# Pairing a Minibinder with a Strand of an Smr Domain

The starting design is a 65-residue minibinder that lays its fourth strand alongside a strand of its target, an Smr domain-containing protein from Actinomycetes. All structures and binding effects here are computed, and none has been tested experimentally.

Starting binder: DPIITLAIVELKSGKIAQVYIRDGRIAIKVYEKGDPDNWPAIYYFALDDEGRREAARELRSLLAQ

Target: MKLKLDLHDIFNKGHDIDRALRGIMDEAVAKKATLVEIIPGKGSGQLKKRVLRFLDQKDVKQLYHRVEKDSKNFGRLFVHFRWK

Structure prediction before any mutation:
């Protein structure tokens, strides 16, 4: 199962980015998703850095197996989960 | 938690694989030589026997590429 979070839309609507990030990780755990795609946008890279800082938190990084940056200039991040 | 680096190896691609322990996890960070902030991927494994075996398997796979 794959989940997607497009932060372009959330940021433009003024919604809470931190709540959205925590929400998609909680959903991934509850549904045992294997992949979460996070799209932080094309701007200055500040939102991407914020997402990376979130993923680096000790309690968050324990939830996933791998983080990948898209090799293309799409600004995407792929968070991979491994379930037993 | 402090980073405890276990190994730094150069891959055939020219990238660097850094194997380390932090926050009770084994990590493998793959990054561009001389530019550690330019990383395509970071892998995480449990700090136990299963995680050590999985990390070794992943590192062998990276070295074979």
């Amino acid at each position: 199962m794959k989940l997607k979070l497009d932060l372009h839309d959330i940021f433009n609507k003024g919604h809470d980015i931190d709540r959205a990030l925590r929400g998609i990780m909680d959903e991934a755990v509850a549904k045992k998703a294997t992949l979460v795609e996070i799209i932080p946008g094309k701007g200055s890279g500040q939102l991407k850095k914020r997402v990376l800082r979130f993923l680096d938190q000790k309690d968050v990084k324990q939830l996933y197996h791998r983080v990948e940056k898209d090799s293309k200039n799409f600004g995407r991040l792929f968070v991979h989960f491994r379930w037993k | 938690d402090p980073i405890i680096t276990l190994a730094i190896v150069e891959l055939k691609s020219g990238k660097i694989a850094q194997v380390y322990i932090r926050d009770g996890r084994i990590a493998i960070k793959v990054y561009e030589k001389g530019d550690p902030d330019n990383w395509p991927a970071i892998y995480y494994f449990a700090l136990d026997d299963e995680g050590r075996r999985e990390a070794a398997r992943e590192l062998r796979s990276l070295l074979a590429q």

The binder's Pro40, Ile42 and Tyr44 form backbone hydrogen bonds with target Lys69, Val67 and His65, respectively. Around this seam, Trp39 rests against target Leu52, Val67 and Lys69, while Asp23 and Glu54 form salt bridges with target Lys61 and Arg82, respectively. Throughout, residues belong to the binder unless marked as the target's.

## The paired strand

Q: If we make D23T+I42V, do we lose predicted affinity?

A: Yes, it falls steeply, and the mutant has no reliable bound pose. Threonine lacks the charge that pairs with target Lys61, and valine shortens the side chain opposite target Val67. Either could be responsible.

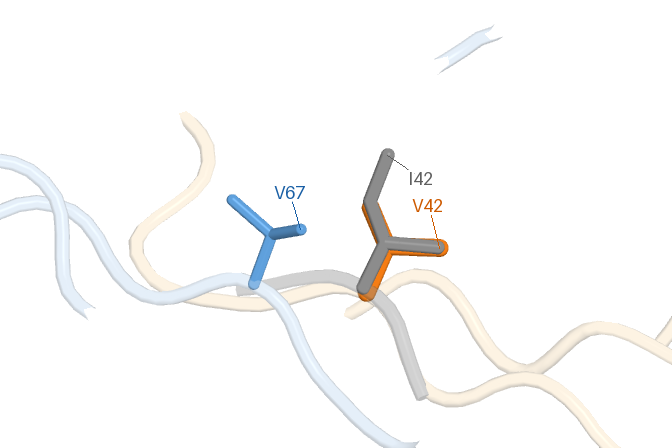
I42V beside target Val67, with the old side chain gray, the new one orange and target residues blue. Dashes in these pictures mark polar contacts in a single prediction; the text follows the consensus of the predictions, so the two can differ.

Q: Would I42S+D49E be considered affinity-maturing in the model?

A: No, it severely erodes predicted affinity, leaving the binder's placement uncertain. Asp49 has no lasting target contact, so suspicion falls on Ser42, which is less hydrophobic than isoleucine and less inclined to form a strand.

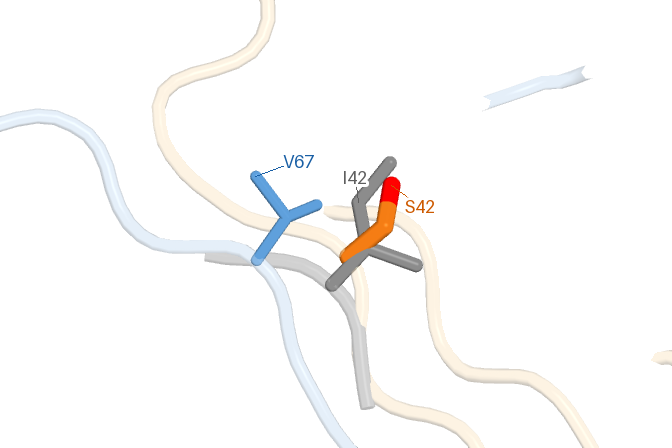
I42S beside target Val67.

Q: Does P40S+A41F hurt modelled binding?

A: No, it helps, and this mutant becomes the current lead. Ser40 keeps the backbone bond to target Lys69. Where Ala41 only grazes target Val67 and Glu68, Phe41 lies against target Arg66 and Glu68, although Tyr44 loses its packing on target His65. An aromatic ring can cover the carbon stems of long charged side chains, and removing proline may relax the strand, so both edits could contribute.

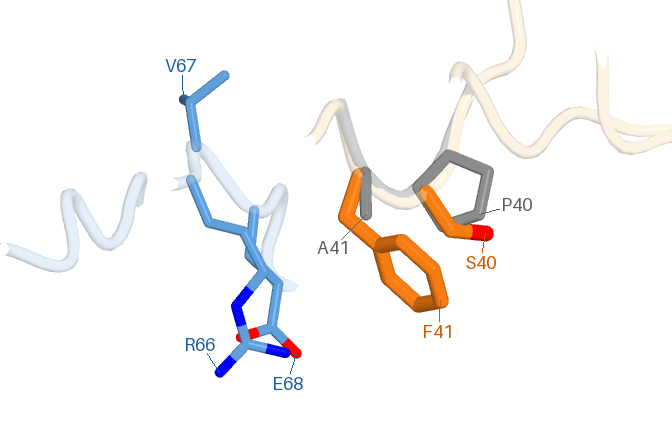
P40S+A41F beside target Arg66, Val67 and Glu68.

Q: How would we characterise the predicted effect of Y43V+Y44F+A46P on binding?

A: Strongly favourable, and these edits join the current lead. Val43 contacts target His65 as well as Arg66, its predecessor's partner. Phe44 keeps tyrosine's contacts, and position 46 still makes no lasting contact. Elsewhere, Asp23 and Arg25 engage target Gln62, and Arg25 bonds to the backbone of target Tyr64. Compact, strand-favouring valine may let the chains settle together, but its effect is not isolated.

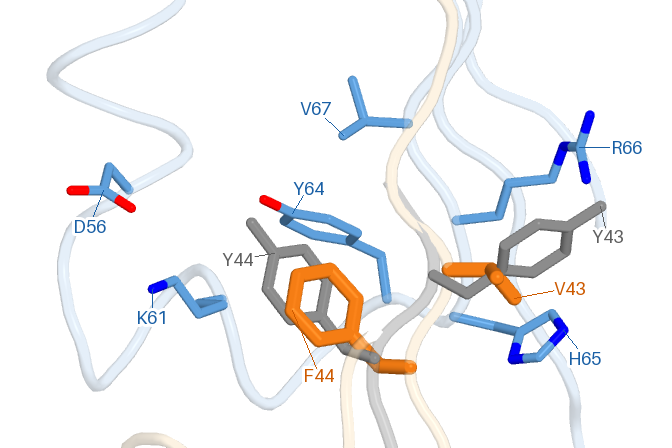
Y43V+Y44F beside target Asp56, Lys61 and Tyr64 through Val67.

## The strand and its flanking helix and loops

Q: Is F41Y+V43W+E54G a predicted improvement or a regression against the current lead?

A: A large regression. Trp43 adds a hydrogen bond to target His65, but the ring at 41 leaves target Arg66 and the salt bridge to target Arg82 disappears. Tryptophan may crowd that ring, and glycine may loosen the helix.

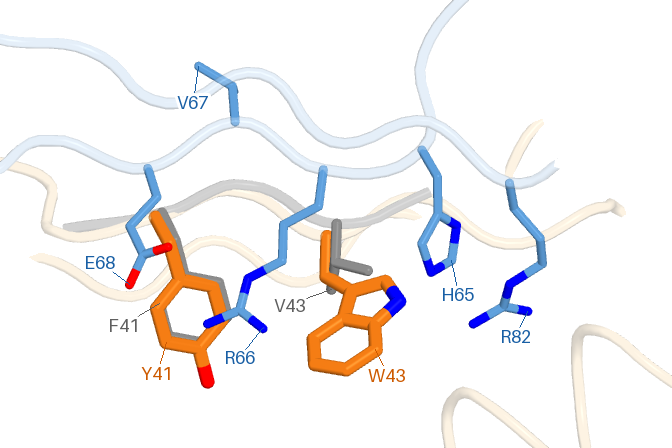
F41Y+V43W beside target His65 through Glu68 and Arg82.

Q: If we make I42K+F45Y+E54V, do we lose predicted affinity?

A: Yes, a great deal. Lys42 keeps its contacts with target Val67 and gains a salt bridge to target Asp56, while Tyr45 stays on target His65. Val54, however, gives up target Arg82. That loss, or the cost of partly burying lysine, may outweigh the new bridge.

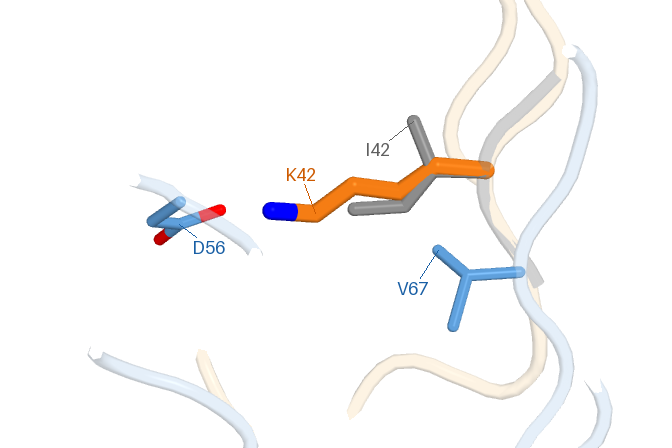
I42K beside target Asp56 and Val67.

Q: Would D1Q+D37W+W39Y be expected to mature affinity?

A: No, predicted affinity erodes. Tyr39 holds target Leu52 and Val67 but, perhaps because it is smaller, misses target Glu68 and Lys69. Trp37 trades a backbone bond to target Lys69 for packing on target Asp56, and position 1 stays marginal. Polar contacts appear elsewhere, but Asp23 loses its bonds to target Lys61 and Gln62.

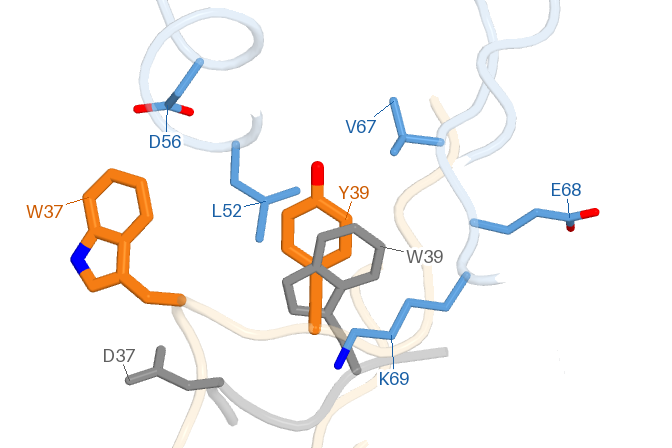
D37W+W39Y beside target Leu52, Asp56 and Val67 through Lys69.

Q: Does F45N+E54V hurt modelled binding?

A: Yes, badly, and no dependable pose emerges. The edits remove both the ring resting on target His65 and the charge paired with target Arg82, probably weakening that whole flank.

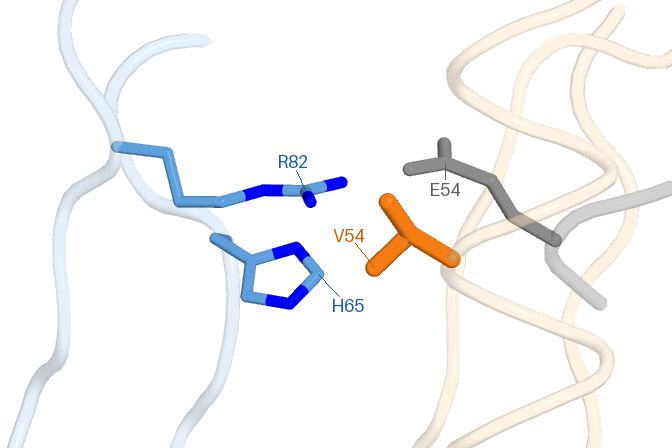
E54V, laid onto the earlier design's pose, beside target His65 and Arg82.

Q: What is the predicted effect of D37Y+F45Y on binding?

A: Neutral, so the current lead stays. Position 37 still bonds to target Lys69 through its backbone, which may explain why the side chain can change. Tyr45 meets target His65 as phenylalanine does.

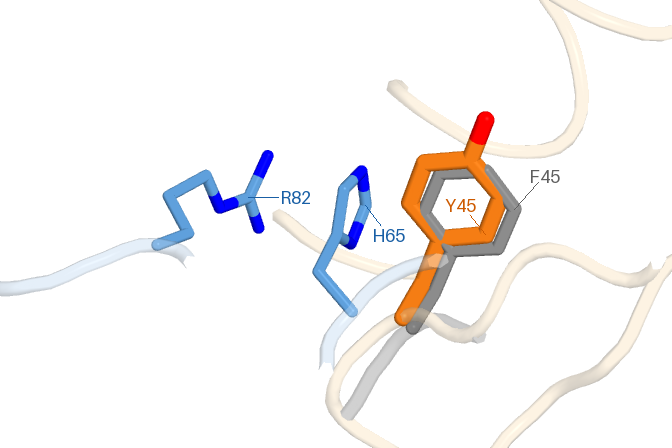
F45Y beside target His65 and Arg82.

## The rim of the interface

Q: Is D23T+E54P a predicted improvement or a regression?

A: A regression. Asp23 packs against target Lys58 and bonds to target Lys61 and Gln62, whereas Thr23 merely brushes the first of these. Pro54 loses target Arg82 and may distort the helix. Each edit takes an acid away from a basic partner.

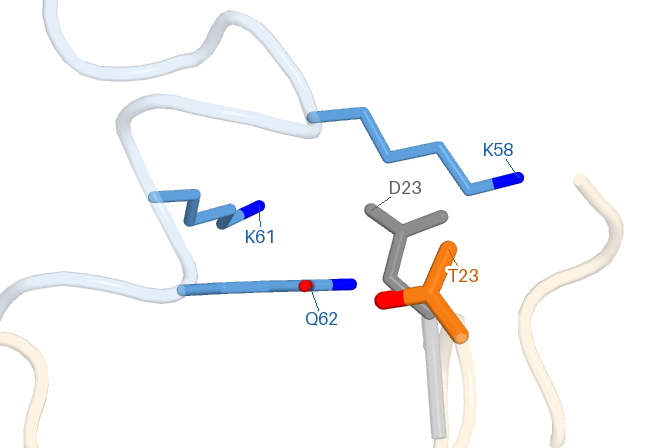
D23T beside target Lys58, Lys61 and Gln62.

Q: If we make R22K+R25Y, do we lose predicted affinity?

A: Yes, it falls. Position 22 exchanges a like-charge approach to target Lys61 for a salt bridge with target Asp56, which looks helpful. But Tyr25, though still against target Gln62, loses arginine's hydrogen bonds to the backbone of target Lys61 and Tyr64. Those bonds may matter more.

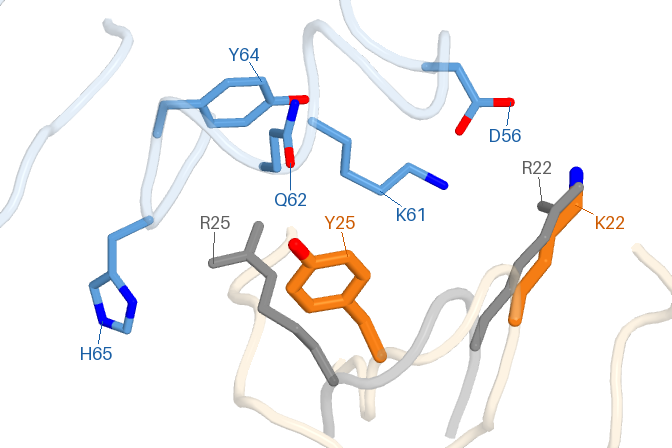
R22K+R25Y beside target Asp56, Lys61, Gln62, Tyr64 and His65.

Q: Would F45M+E54S+E58D count as affinity-maturing in the model?

A: No, it erodes predicted affinity. Flexible Met45 does not keep the ring's contact with target His65, Ser54 loses target Arg82, and the shorter Asp58 drops a faint contact with target Arg66. Their separate costs are unknown.

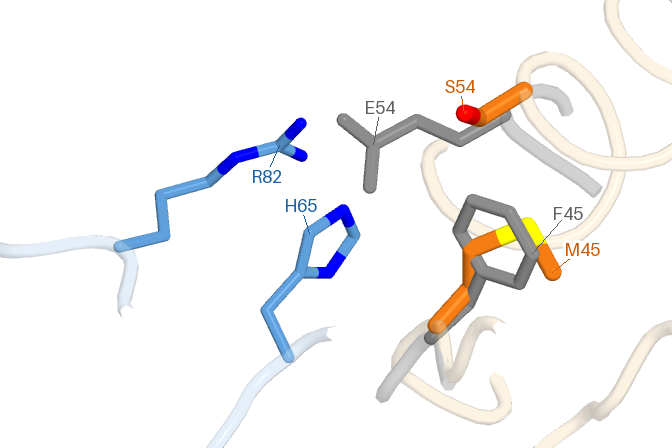
F45M+E54S beside target His65 and Arg82.

Q: Does D23Q+W39T hurt modelled binding?

A: Yes, severely, and the binder cannot be placed with confidence. Glutamine cannot form the salt bridge to target Lys61, and threonine is probably too small to span target Leu52 and Val67 through Lys69 as tryptophan does.

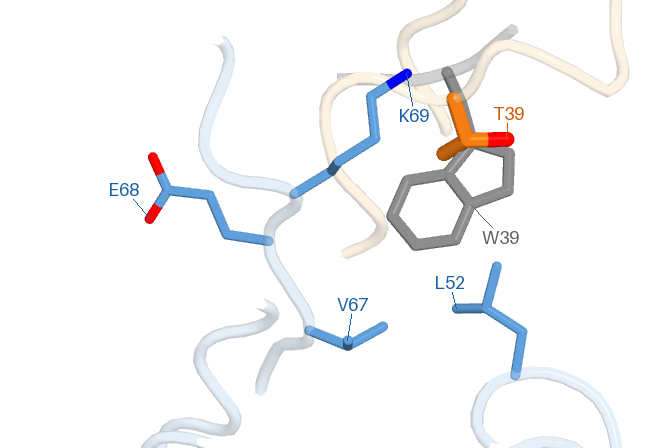
W39T beside target Leu52, Val67, Glu68 and Lys69.

Q: How would we characterise the predicted effect of D23P+R25I+F45N?

A: Strongly unfavourable, with no trustworthy pose to inspect. The mutant gives up the acid facing target Lys61, the arginine that bonds to the target backbone and the ring on target His65. These losses plausibly add up.

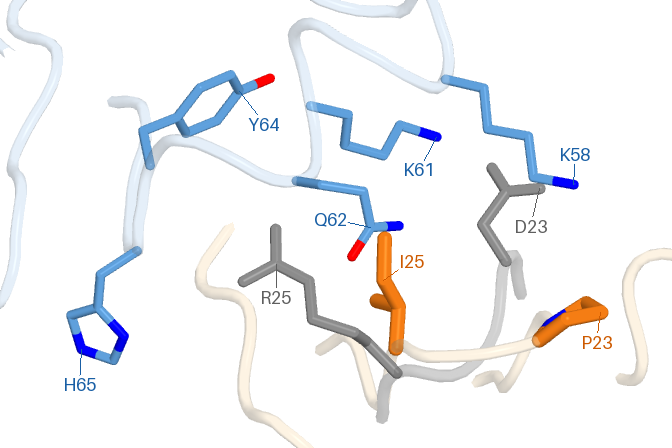
D23P+R25I, laid onto the earlier design's pose, beside target Lys58, Lys61, Gln62, Tyr64 and His65.

## The two faces of the strand

Q: Is I8V+F44Y a predicted improvement or a regression?

A: Neither; it performs on par and is not carried forward. Position 8 stays out of steady contact, and Tyr44 matches phenylalanine against target Lys61, Tyr64 and His65. This suggests that the gain from Y43V+Y44F+A46P owes more to Val43 or Pro46 than to Phe44.

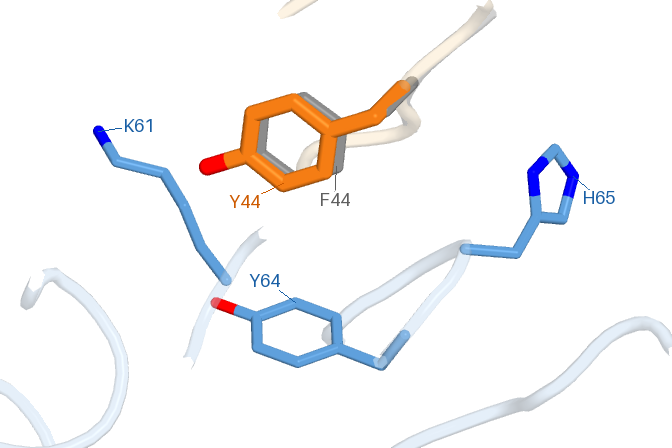
F44Y beside target Lys61, Tyr64 and His65.

Q: If we make D1S+S40H+F41Y, do we lose predicted affinity?

A: No, it stays about level, and the current lead stands. His40 keeps the backbone bond to target Lys69, and Tyr41 still covers target Arg66 and Glu68. Losing Asp1's glancing contact with target Lys58 and Trp39's packing on target Glu68 appears to cost little.

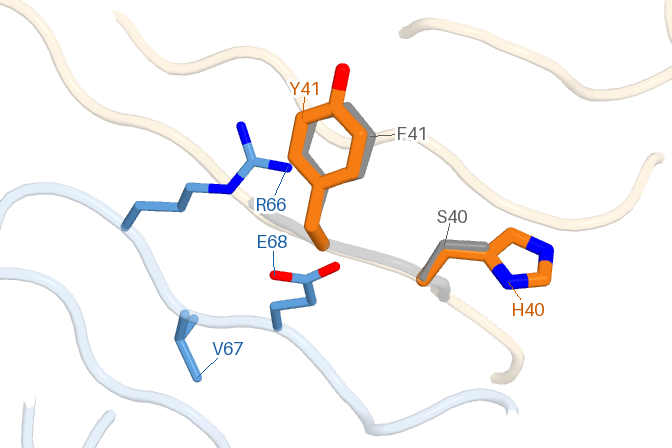
S40H+F41Y beside target Arg66, Val67 and Glu68.

Q: Would F41Y+V43I be expected to mature affinity?

A: No, predicted affinity erodes. Ile43 keeps valine's partners, but Tyr41 loses target Arg66 and Phe45 loses target His65. Positions 41, 43 and 45 share one face of the strand. Since Tyr41 is tolerated beside valine, the extra bulk at 43 probably displaces its neighbours.

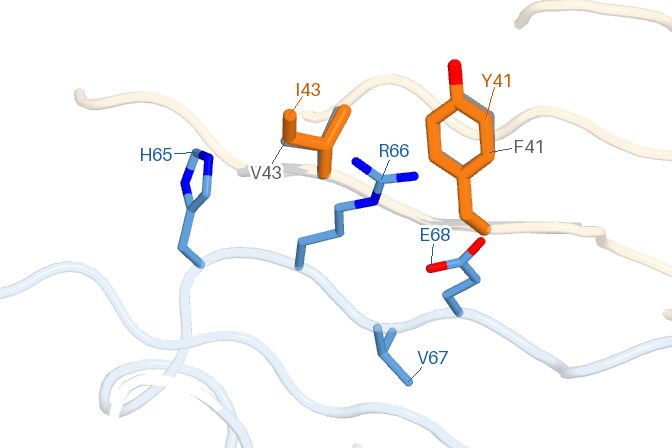
F41Y+V43I beside target His65 through Glu68.

Q: Does F41Q+F44T hurt modelled binding?

A: Yes, greatly. Gln41 hydrogen-bonds to target Arg66 instead of packing against it. Thr44 gains bonds to the target backbone but loses the ring's packing on target Lys61 and Tyr64, and Arg25 lets go of those same residues. The new polar contacts seem a poor substitute for aromatic surface.

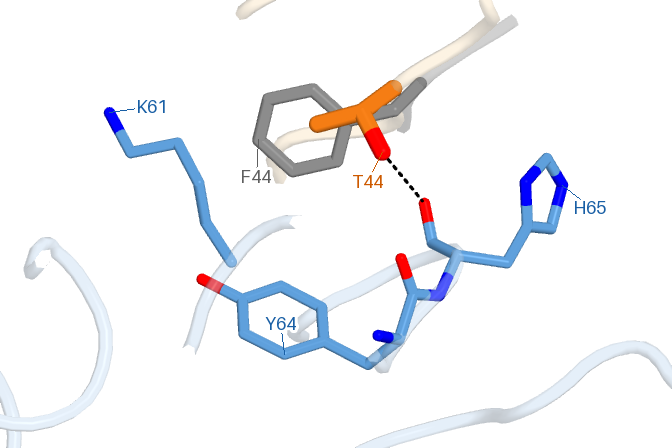
F44T beside target Lys61, Tyr64 and His65.

## The whole interface

The best design overall carries P40S+A41F+Y43V+Y44F+A46P. It is predicted to bind far better than the start, with a confidently modelled interface.

Final binder: DPIITLAIVELKSGKIAQVYIRDGRIAIKVYEKGDPDNWSFIVFFPLDDEGRREAARELRSLLAQ

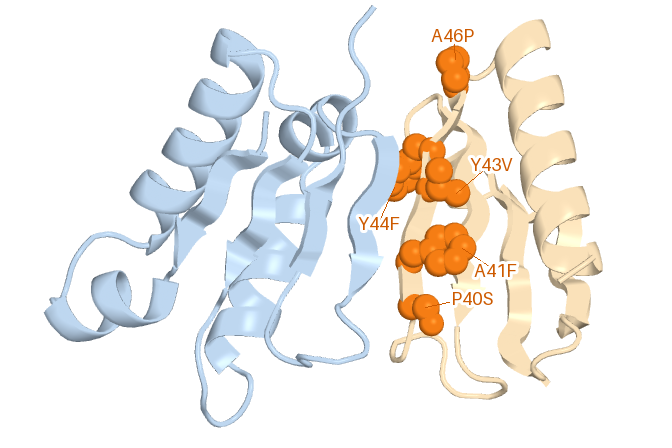
The final complex, with the target pale blue, the binder pale orange and side chains that differ from the start as orange spheres.

The predictions favour a binder strand whose backbone at 40, 42 and 44 pairs with target Lys69, Val67 and His65. Along it they favour phenylalanine or tyrosine at 41, 44 and 45, isoleucine at 42 and compact valine at 43, with Trp39 reaching across to target Leu52. At the rim, they favour acids at 23 and 54 facing target Lys61 and Arg82, and Arg25 bonding to the target backbone. Positions 1, 37 and 40 appear more permissive.

Because every mutant combines edits, these preferences are inferences. They argue against enlarging Val43, shrinking or charging Ile42, shrinking Trp39, removing the rim's paired charges, or trading aromatic packing for extra hydrogen bonds.